# Shaping a minibinder for profilin

The starting design is a 79-residue helical minibinder against profilin, an actin-binding protein, from Tetradesmus obliquus.

Target: MVAGWSHTFSGLQERGLITGFAYITANGVSQPVTGPFVNECASGAASPQLQGIVAAAAAPEAPTSFDLWGTKLITLHHGNSCFMAVPTRSTGGGSNDGIVAVKAPNGVLLASFNKPTLPTIALTAVQEAAAAAFKRKRSPGDEGER

Starting design: SDESEENEIEFDRIIDGMYKLLRIMEKAGMHTLAKYLKSFIRDYKKEFDEDEDIDEDDVRYLRMTFYSVYIWMLRELRQ

Predicted starting complex, target first:
């Protein structure tokens, strides 16, 4: 059984609340990587654009706009440990996904979302999922005793 | 075209709504929310200031953004 963050985020994706996800740590790109993040992580490392977003999620300030997925995104929310941006328009043949980034103990969890998911719903769902996945102090194997 | 004109009208109505939210945020001391909304309005309008048609998806996405910001503002007001 796969446990922890990847199981939780796969569940969000199956429910249609997010369109993809990735987890970027000091050790690099964690598997699995899904949706629009696959191409951004194809080399085994996050693209420069994605690295900038990871840095912004942990920083006290975030850019007001940036490029990702061939589209310009504009930041709507930057909190203590989170960041959310939405696209303006497609500049190419890419998707019109927005992005949520949430700081986790060892890295940054990323999720993409698109219509009909409202940006604030995506942010809330991802924040709650990250909190649930990382509040445990036990190894994944210990869950069996409960 | 007639659809483009309808989209422009709705686009402008949503932007007007965002300016109303911005004024509420500023009066309520929600400076971080106001900062990002102000920047969004400026940059998003700039994407459409040139000679480009506004389609239904542009309007739909802008409307979804408006509702998201509105919900977030209400959450902050309830604190």
């Amino acid at each position: 059984m796969v446990a922890g963050w990847s199981h939780t985020f796969s569940g969000l994706q199956e429910r249609g609340l997010i369109t993809g996800f990735a987890y970027i740590t000091a050790n690099g790109v964690s598997q699995p990587v899904t949706g629009p993040f696959v191409n951004e992580c194809a080399s085994g490392a996050a693209s420069p654009q994605l690295q900038g977003i990871v840095a912004a999620a942990a920083a006290p300030e975030a850019p007001t706009s940036f490029d990702l997925w061939g589209t310009k995104l504009i930041t709507l929310h930057h909190g203590n440990s989170c960041f959310m941006a939405v696209p303006t328009r497609s500049t190419g043949g890419g998707s019109n996904d927005g992005i949520v980034a949430v700081k986790a103990p060892n890295g940054v969890l990323l999720a993409s979302f698109n219509k009909p998911t409202l940006p604030t719903i995506a942010l809330t769902a991802v924040q709650e999922a990250a909190a649930a996945a990382f509040k445990r102090k036990r190894s994944p194997g210990d869950e069996g005793e409960r | 075209s007639d659809e483009s004109e309808e989209n422009e009208i709705e686009f402008d109505r949503i932007i007007d709504g965002m300016y109303k939210l911005l004024r509420i945020m500023e009066k309520a001391g929600m400076h971080t929310l106001a900062k990002y909304l102000k920047s969004f309005i400026r940059d998003y309008k700039k994407e459409f200031d040139e000679d480009e048609d506004i389609d239904e998806d542009d309007v739909r996405y802008l409307r979804m953004t408006f509702y998201s910001v509105y919900i977030w503002m209400l959450r902050e007001l309830r604190q």

The binder's second helix (including positions 32–47) lies across profilin's strand residues I74, L76 and V86. The following loop meets profilin's R89, and the third helix (including 57–75) runs past profilin's K115, L118 and T120. All structures and binding outcomes here are computed, not measured. Each trial alters the working design, the best so far.

## Trial 1

True or false: Y36V, D43Y and E52P would cost the binder some binding.

Prediction: True, a great deal. No reliable pose emerges. Valine shortens the side chain meeting profilin's T75 and H78, tyrosine adds bulk beside its I74, and proline cannot keep the salt bridge to its R89.

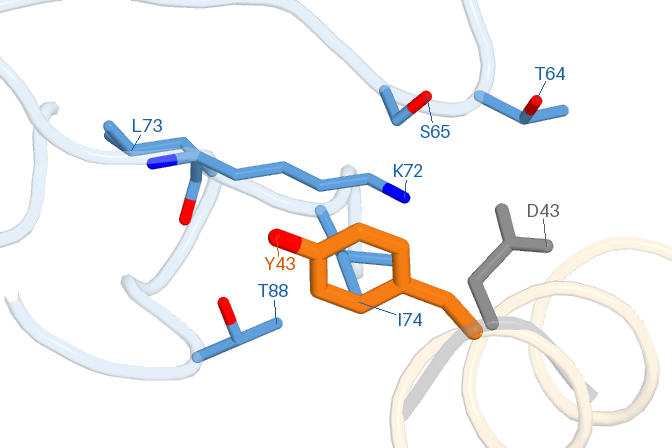
D43Y on the earlier pose near profilin's K72 and I74, with the old side chain gray, the new orange and target residues blue. Dashes in these pictures mark polar contacts in a single prediction; the discussion ignores those that don't recur across predictions.

## Trial 2

Claim: the Y36R, S39Y, F48A variant binds better. Agree or disagree?

Prediction: Disagree; it binds far worse. Its placement is uncertain. Alanine removes the loop's ring against profilin's R89, while tyrosine may crowd profilin's T64 and arginine brings charge beside its H78.

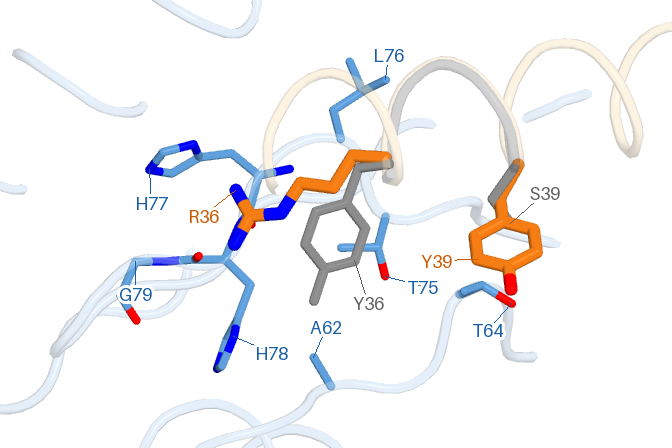
Y36R and S39Y on the earlier pose, near profilin's T64, T75 and H78.

## Trial 3

What do R60Q and S68E do to the complex's strength?

Prediction: They weaken it. The pose is unresolved. Glutamine should ease repulsion from profilin's K115, but glutamate may be too large to replace a serine that nestles against profilin's P119 and hydrogen-bonds to its T120 backbone.

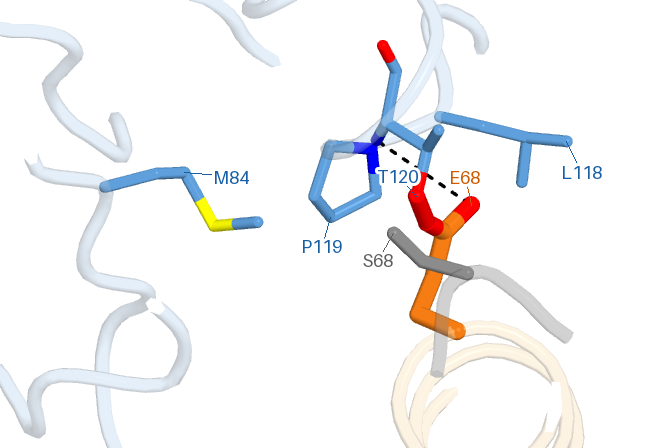
S68E beside profilin's P119 and T120.

## Trial 4

Verdict on Y36N and D43E?

Prediction: Highly beneficial; this becomes the working design. Asparagine trades tyrosine's contacts with profilin's T75 and H78 for a hydrogen bond to its H77. The longer glutamate keeps profilin's I74 and reaches its T64. Either change could drive the gain, which comes despite binder K35 losing its salt bridge to profilin's E61.

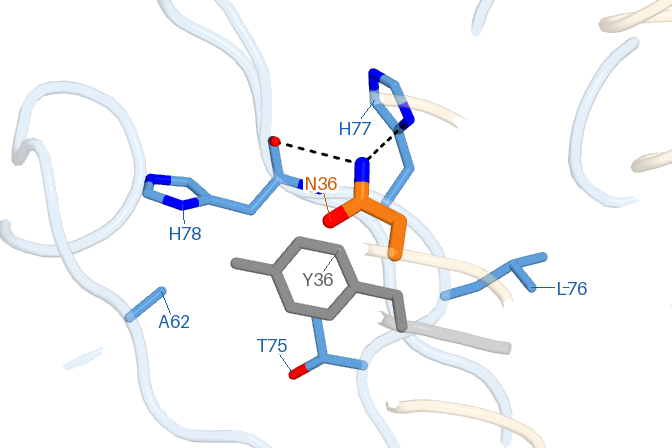
Y36N beside profilin's T75, H77 and H78.

## Trial 5

With F40V, V69L and R75K, does the binder become less sticky?

Prediction: Yes, much less. Valine still touches profilin's I74 and L76 but misses its V86, probably leaving a hydrophobic gap. Leucine improves contact with profilin's L76, and lysine keeps the hydrogen bond to its T124. Binder N36 loses profilin's H77.

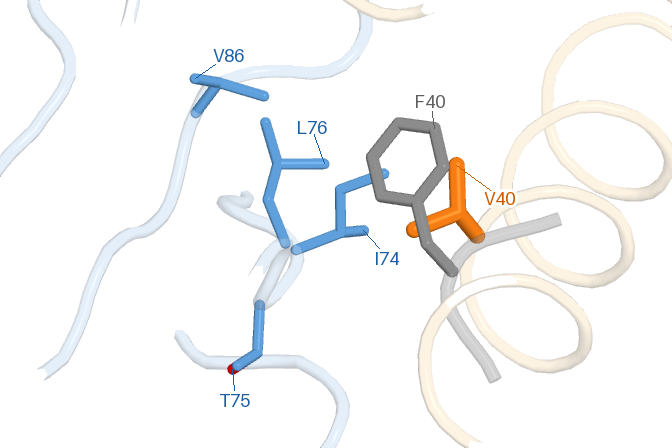
F40V beside profilin's I74, L76 and V86.

## Trial 6

True or false: T32K and L37F would cost some binding.

Prediction: True, binding is lost. Lysine, like threonine, only grazes profilin's H78, and also brushes its P60. Phenylalanine skims profilin's L76, which leucine did not steadily reach. The added bulk may shift the second helix, since binder N36 loses profilin's H77.

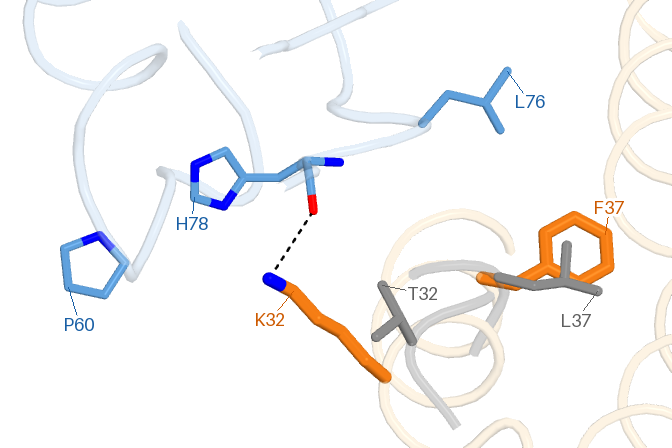
T32K and L37F near profilin's P60, L76 and H78.

## Trial 7

Claim: the F40R, E47Q, R60E variant is the better binder. Agree or disagree?

Prediction: Disagree; it binds far worse. No dependable pose is found. Arginine brings charge to profilin's hydrophobic I74, L76 and V86, and glutamine gives up the salt bridge to its K72. These costs plausibly outweigh any attraction between glutamate and profilin's K115.

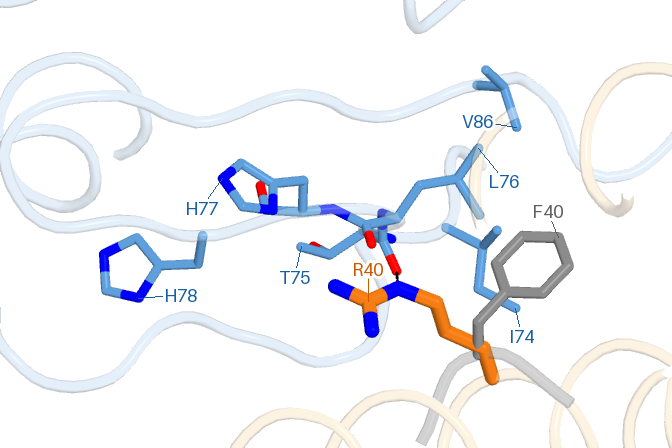
F40R near profilin's I74, L76 and V86.

## Trial 8

What do N36H and R60Q do to the complex's strength?

Prediction: Nothing notable; the working design stays. Histidine rests against profilin's H77 and H78 without asparagine's hydrogen bond. Glutamine still touches profilin's K115, minus the repulsion. Unless these effects cancel, R60Q seems harmless, pointing to S68E as the problem in trial 3.

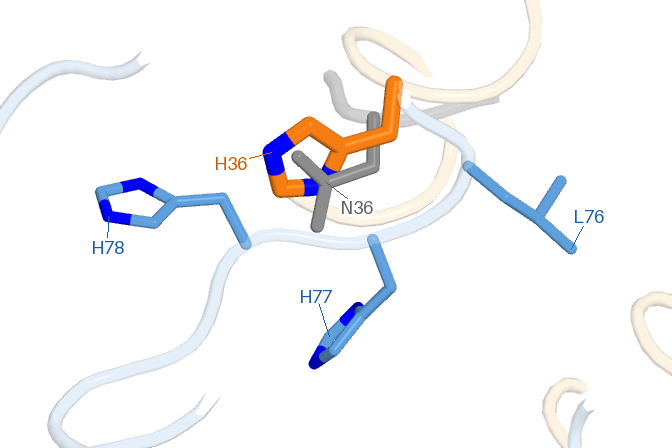
N36H beside profilin's H77 and H78.

## Trial 9

Verdict on F40R and R75Q?

Prediction: Strongly detrimental. Arginine only brushes profilin's T64, I74 and T75, abandoning the L76 and V86 that phenylalanine covered. Glutamine loses the third helix's hydrogen bond to profilin's T124. Both helices appear to loosen their hold.

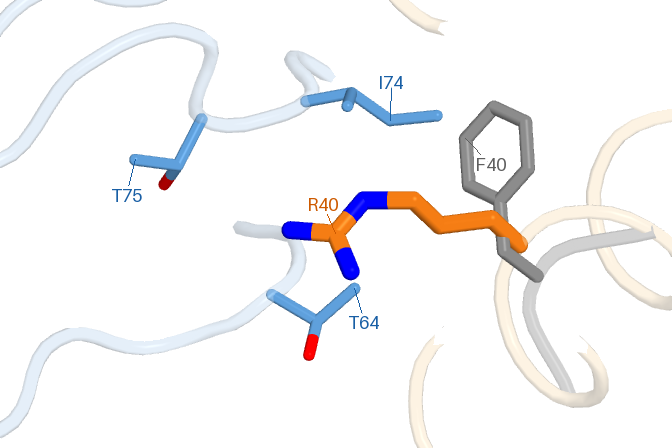
F40R near profilin's T64, I74 and T75, with the old binder laid onto the new pose.

## Trial 10

Do F40H and R60D make the binder less sticky?

Prediction: Yes, much less. Histidine keeps profilin's I74 and L76 and hydrogen-bonds to its T75 backbone, but misses its V86. Aspartate turns repulsion from profilin's K115 into a salt bridge. The new polar bonds apparently cannot replace phenylalanine's hydrophobic coverage.

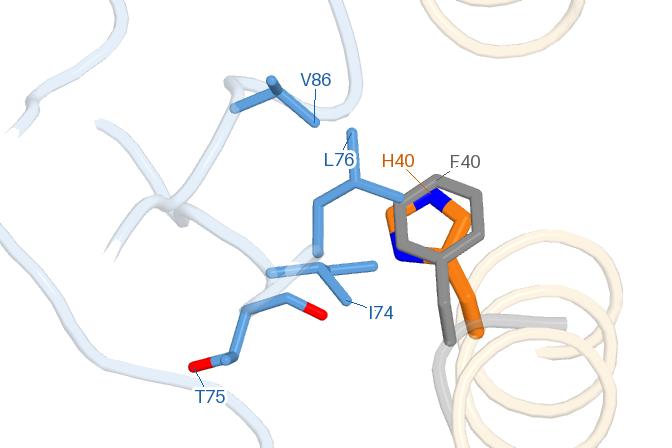
F40H beside profilin's I74, T75, L76 and V86.

## Trial 11

True or false: Y44F and M64V would cost some binding.

Prediction: True, and the loss is large. The binder cannot be placed reliably. Phenylalanine lacks the hydroxyl that likely bonds to profilin's T88 backbone. Branched valine may fit poorly where methionine lay along profilin's K115, P116 and L118.

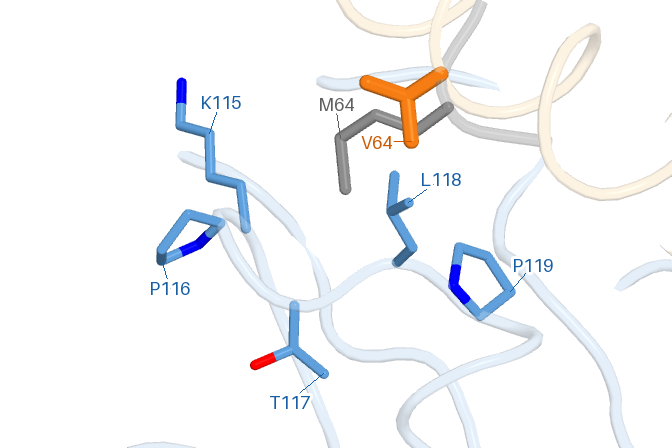
M64V near profilin's K115, P116 and L118.

## Trial 12

Claim: the E43S, E47K, Y61D variant binds better. Agree or disagree?

Prediction: Disagree; it binds far worse. The pose is uncertain. Serine shortens the reach toward profilin's I74, and lysine puts like charge beside its K72. Aspartate removes a tyrosine that lay against profilin's P87 and hydrogen-bonded to its N96 and N114.

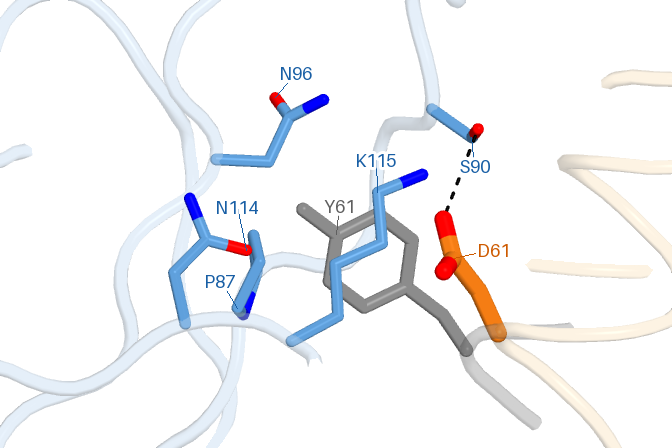
Y61D near profilin's P87, N96 and N114.

## Trial 13

What do F40L, F48R and Y61H do to the complex's strength?

Prediction: They weaken it greatly. No trustworthy pose results. Leucine offers profilin's hydrophobic strands less surface, arginine may repel its R89, and histidine may fall short of tyrosine's bonds to its N96 and N114.

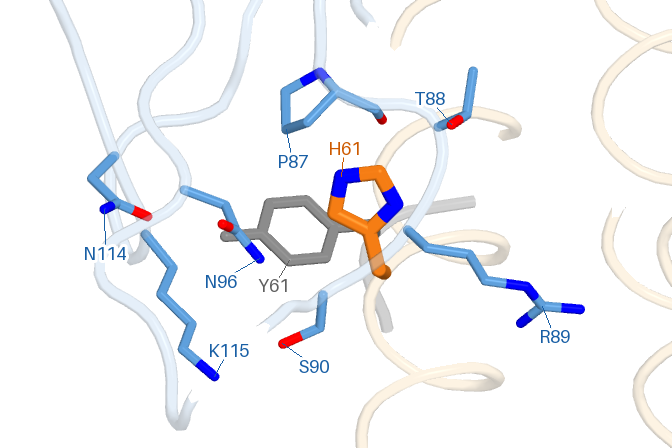
Y61H near profilin's P87, N96 and N114.

## Trial 14

Verdict on D58E, M64D and T65I?

Prediction: Beneficial; this becomes the working design. Glutamate keeps the salt bridge to profilin's R89, and its extra reach adds hydrogen bonds to profilin's S90. Isoleucine extends threonine's contact with profilin's L76 to its V86. Aspartate retains only profilin's L118, and binder N36 moves from profilin's H77 to its T75 and L76. Better loop bonding and hydrophobic coverage may both contribute.

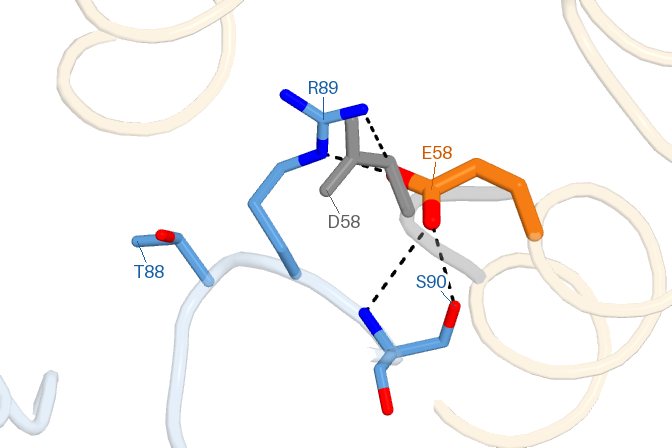
D58E beside profilin's R89 and S90.

## Trial 15

With K35M, N36Q and E58R, is the binder less sticky?

Prediction: Yes, much less. Methionine loses lysine's faint contact with profilin's T64, while glutamine leaves its T75 and L76 to hydrogen-bond with H77 and H78. Arginine forfeits glutamate's bonds to profilin's R89 and S90, and that charge reversal is the likeliest cost.

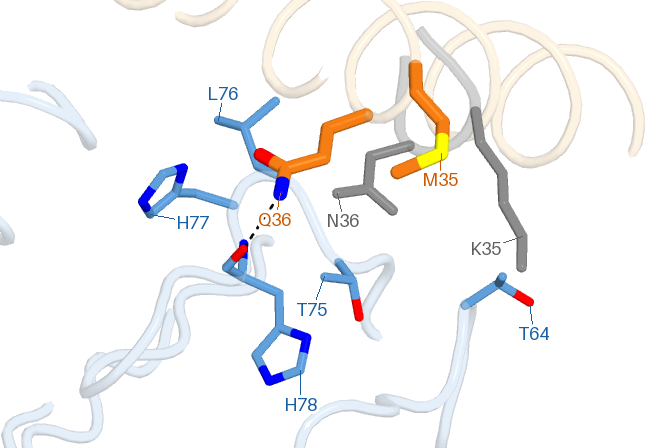
N36Q and K35M near profilin's T64, H77 and H78.

## Trial 16

True or false: F40S, E43K and I65M would cost some binding.

Prediction: True, a large amount. No convincing pose forms. Serine removes the ring covering profilin's strands, and lysine replaces a salt bridge to its K72 with likely repulsion. Methionine may fit profilin's L76 and V86 less snugly than isoleucine.

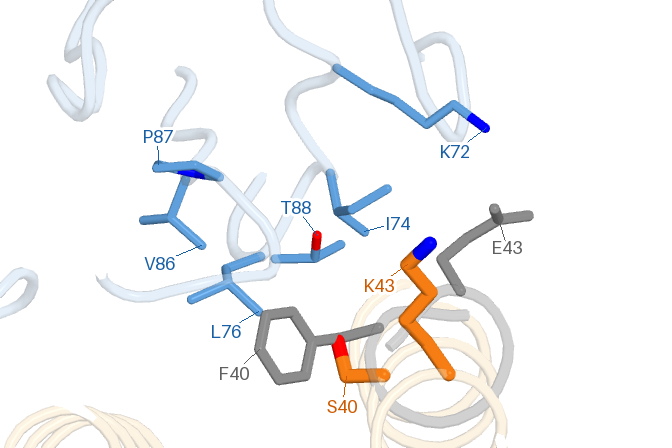
F40S and E43K on the earlier pose, near profilin's K72, I74, L76 and V86.

## Trial 17

Claim: the E58Y, D64N variant binds better. Agree or disagree?

Prediction: Disagree; it binds far worse. Tyrosine leans on profilin's R89 but loses the salt bridge and the hydrogen bonds to its S90. Asparagine touches profilin's L118 as aspartate did, so position 58 is the likelier cause, though both changes remove negative charge.

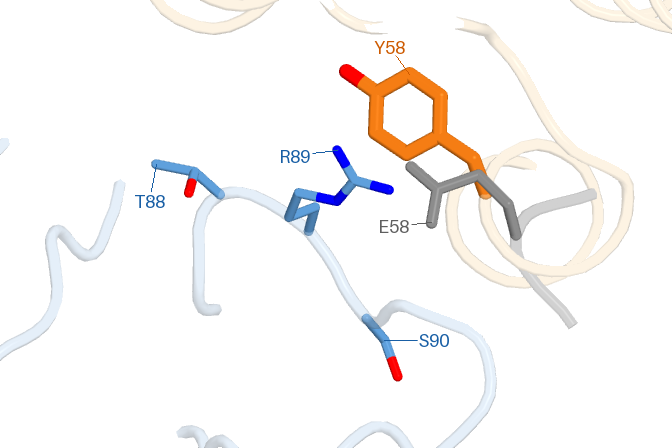
E58Y beside profilin's R89 and S90.

## What profilin wants from a binder

The best design comes from trial 14 and carries Y36N, D43E, D58E, M64D and T65I. It is predicted to bind far better than the start, with a confidently modelled interface.

Final design: SDESEENEIEFDRIIDGMYKLLRIMEKAGMHTLAKNLKSFIREYKKEFDEDEDIDEDEVRYLRDIFYSVYIWMLRELRQ

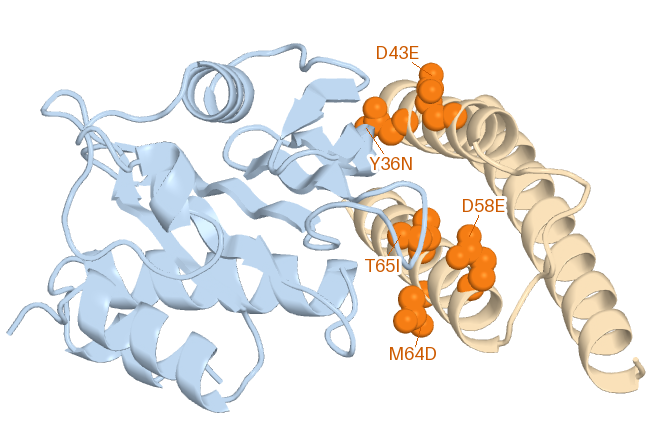
The final complex, with profilin pale blue, the binder pale orange and side chains differing from the start as orange spheres.

Because changes came in groups, individual preferences are inferences. The predictions favor a hydrophobic center: binder F40 and I65 covering profilin's L76 and V86, with V69 and W72 alongside. Binder Y44 and Y61 supply aromatic contact with profilin's P87–S90 loop.

Around that center, they favor acids facing profilin's basic residues: binder E43 toward K72, and binder E52 and E58 toward R89, with E58 also reaching profilin's S90. Modest polar side chains appear to suit binder positions 36 and 68.

The predictions argue against smaller or more polar replacements for binder F40, positive charge facing profilin's K72 or R89, and crowding at binder S68. An added hydrogen bond or salt bridge does not by itself make a better design.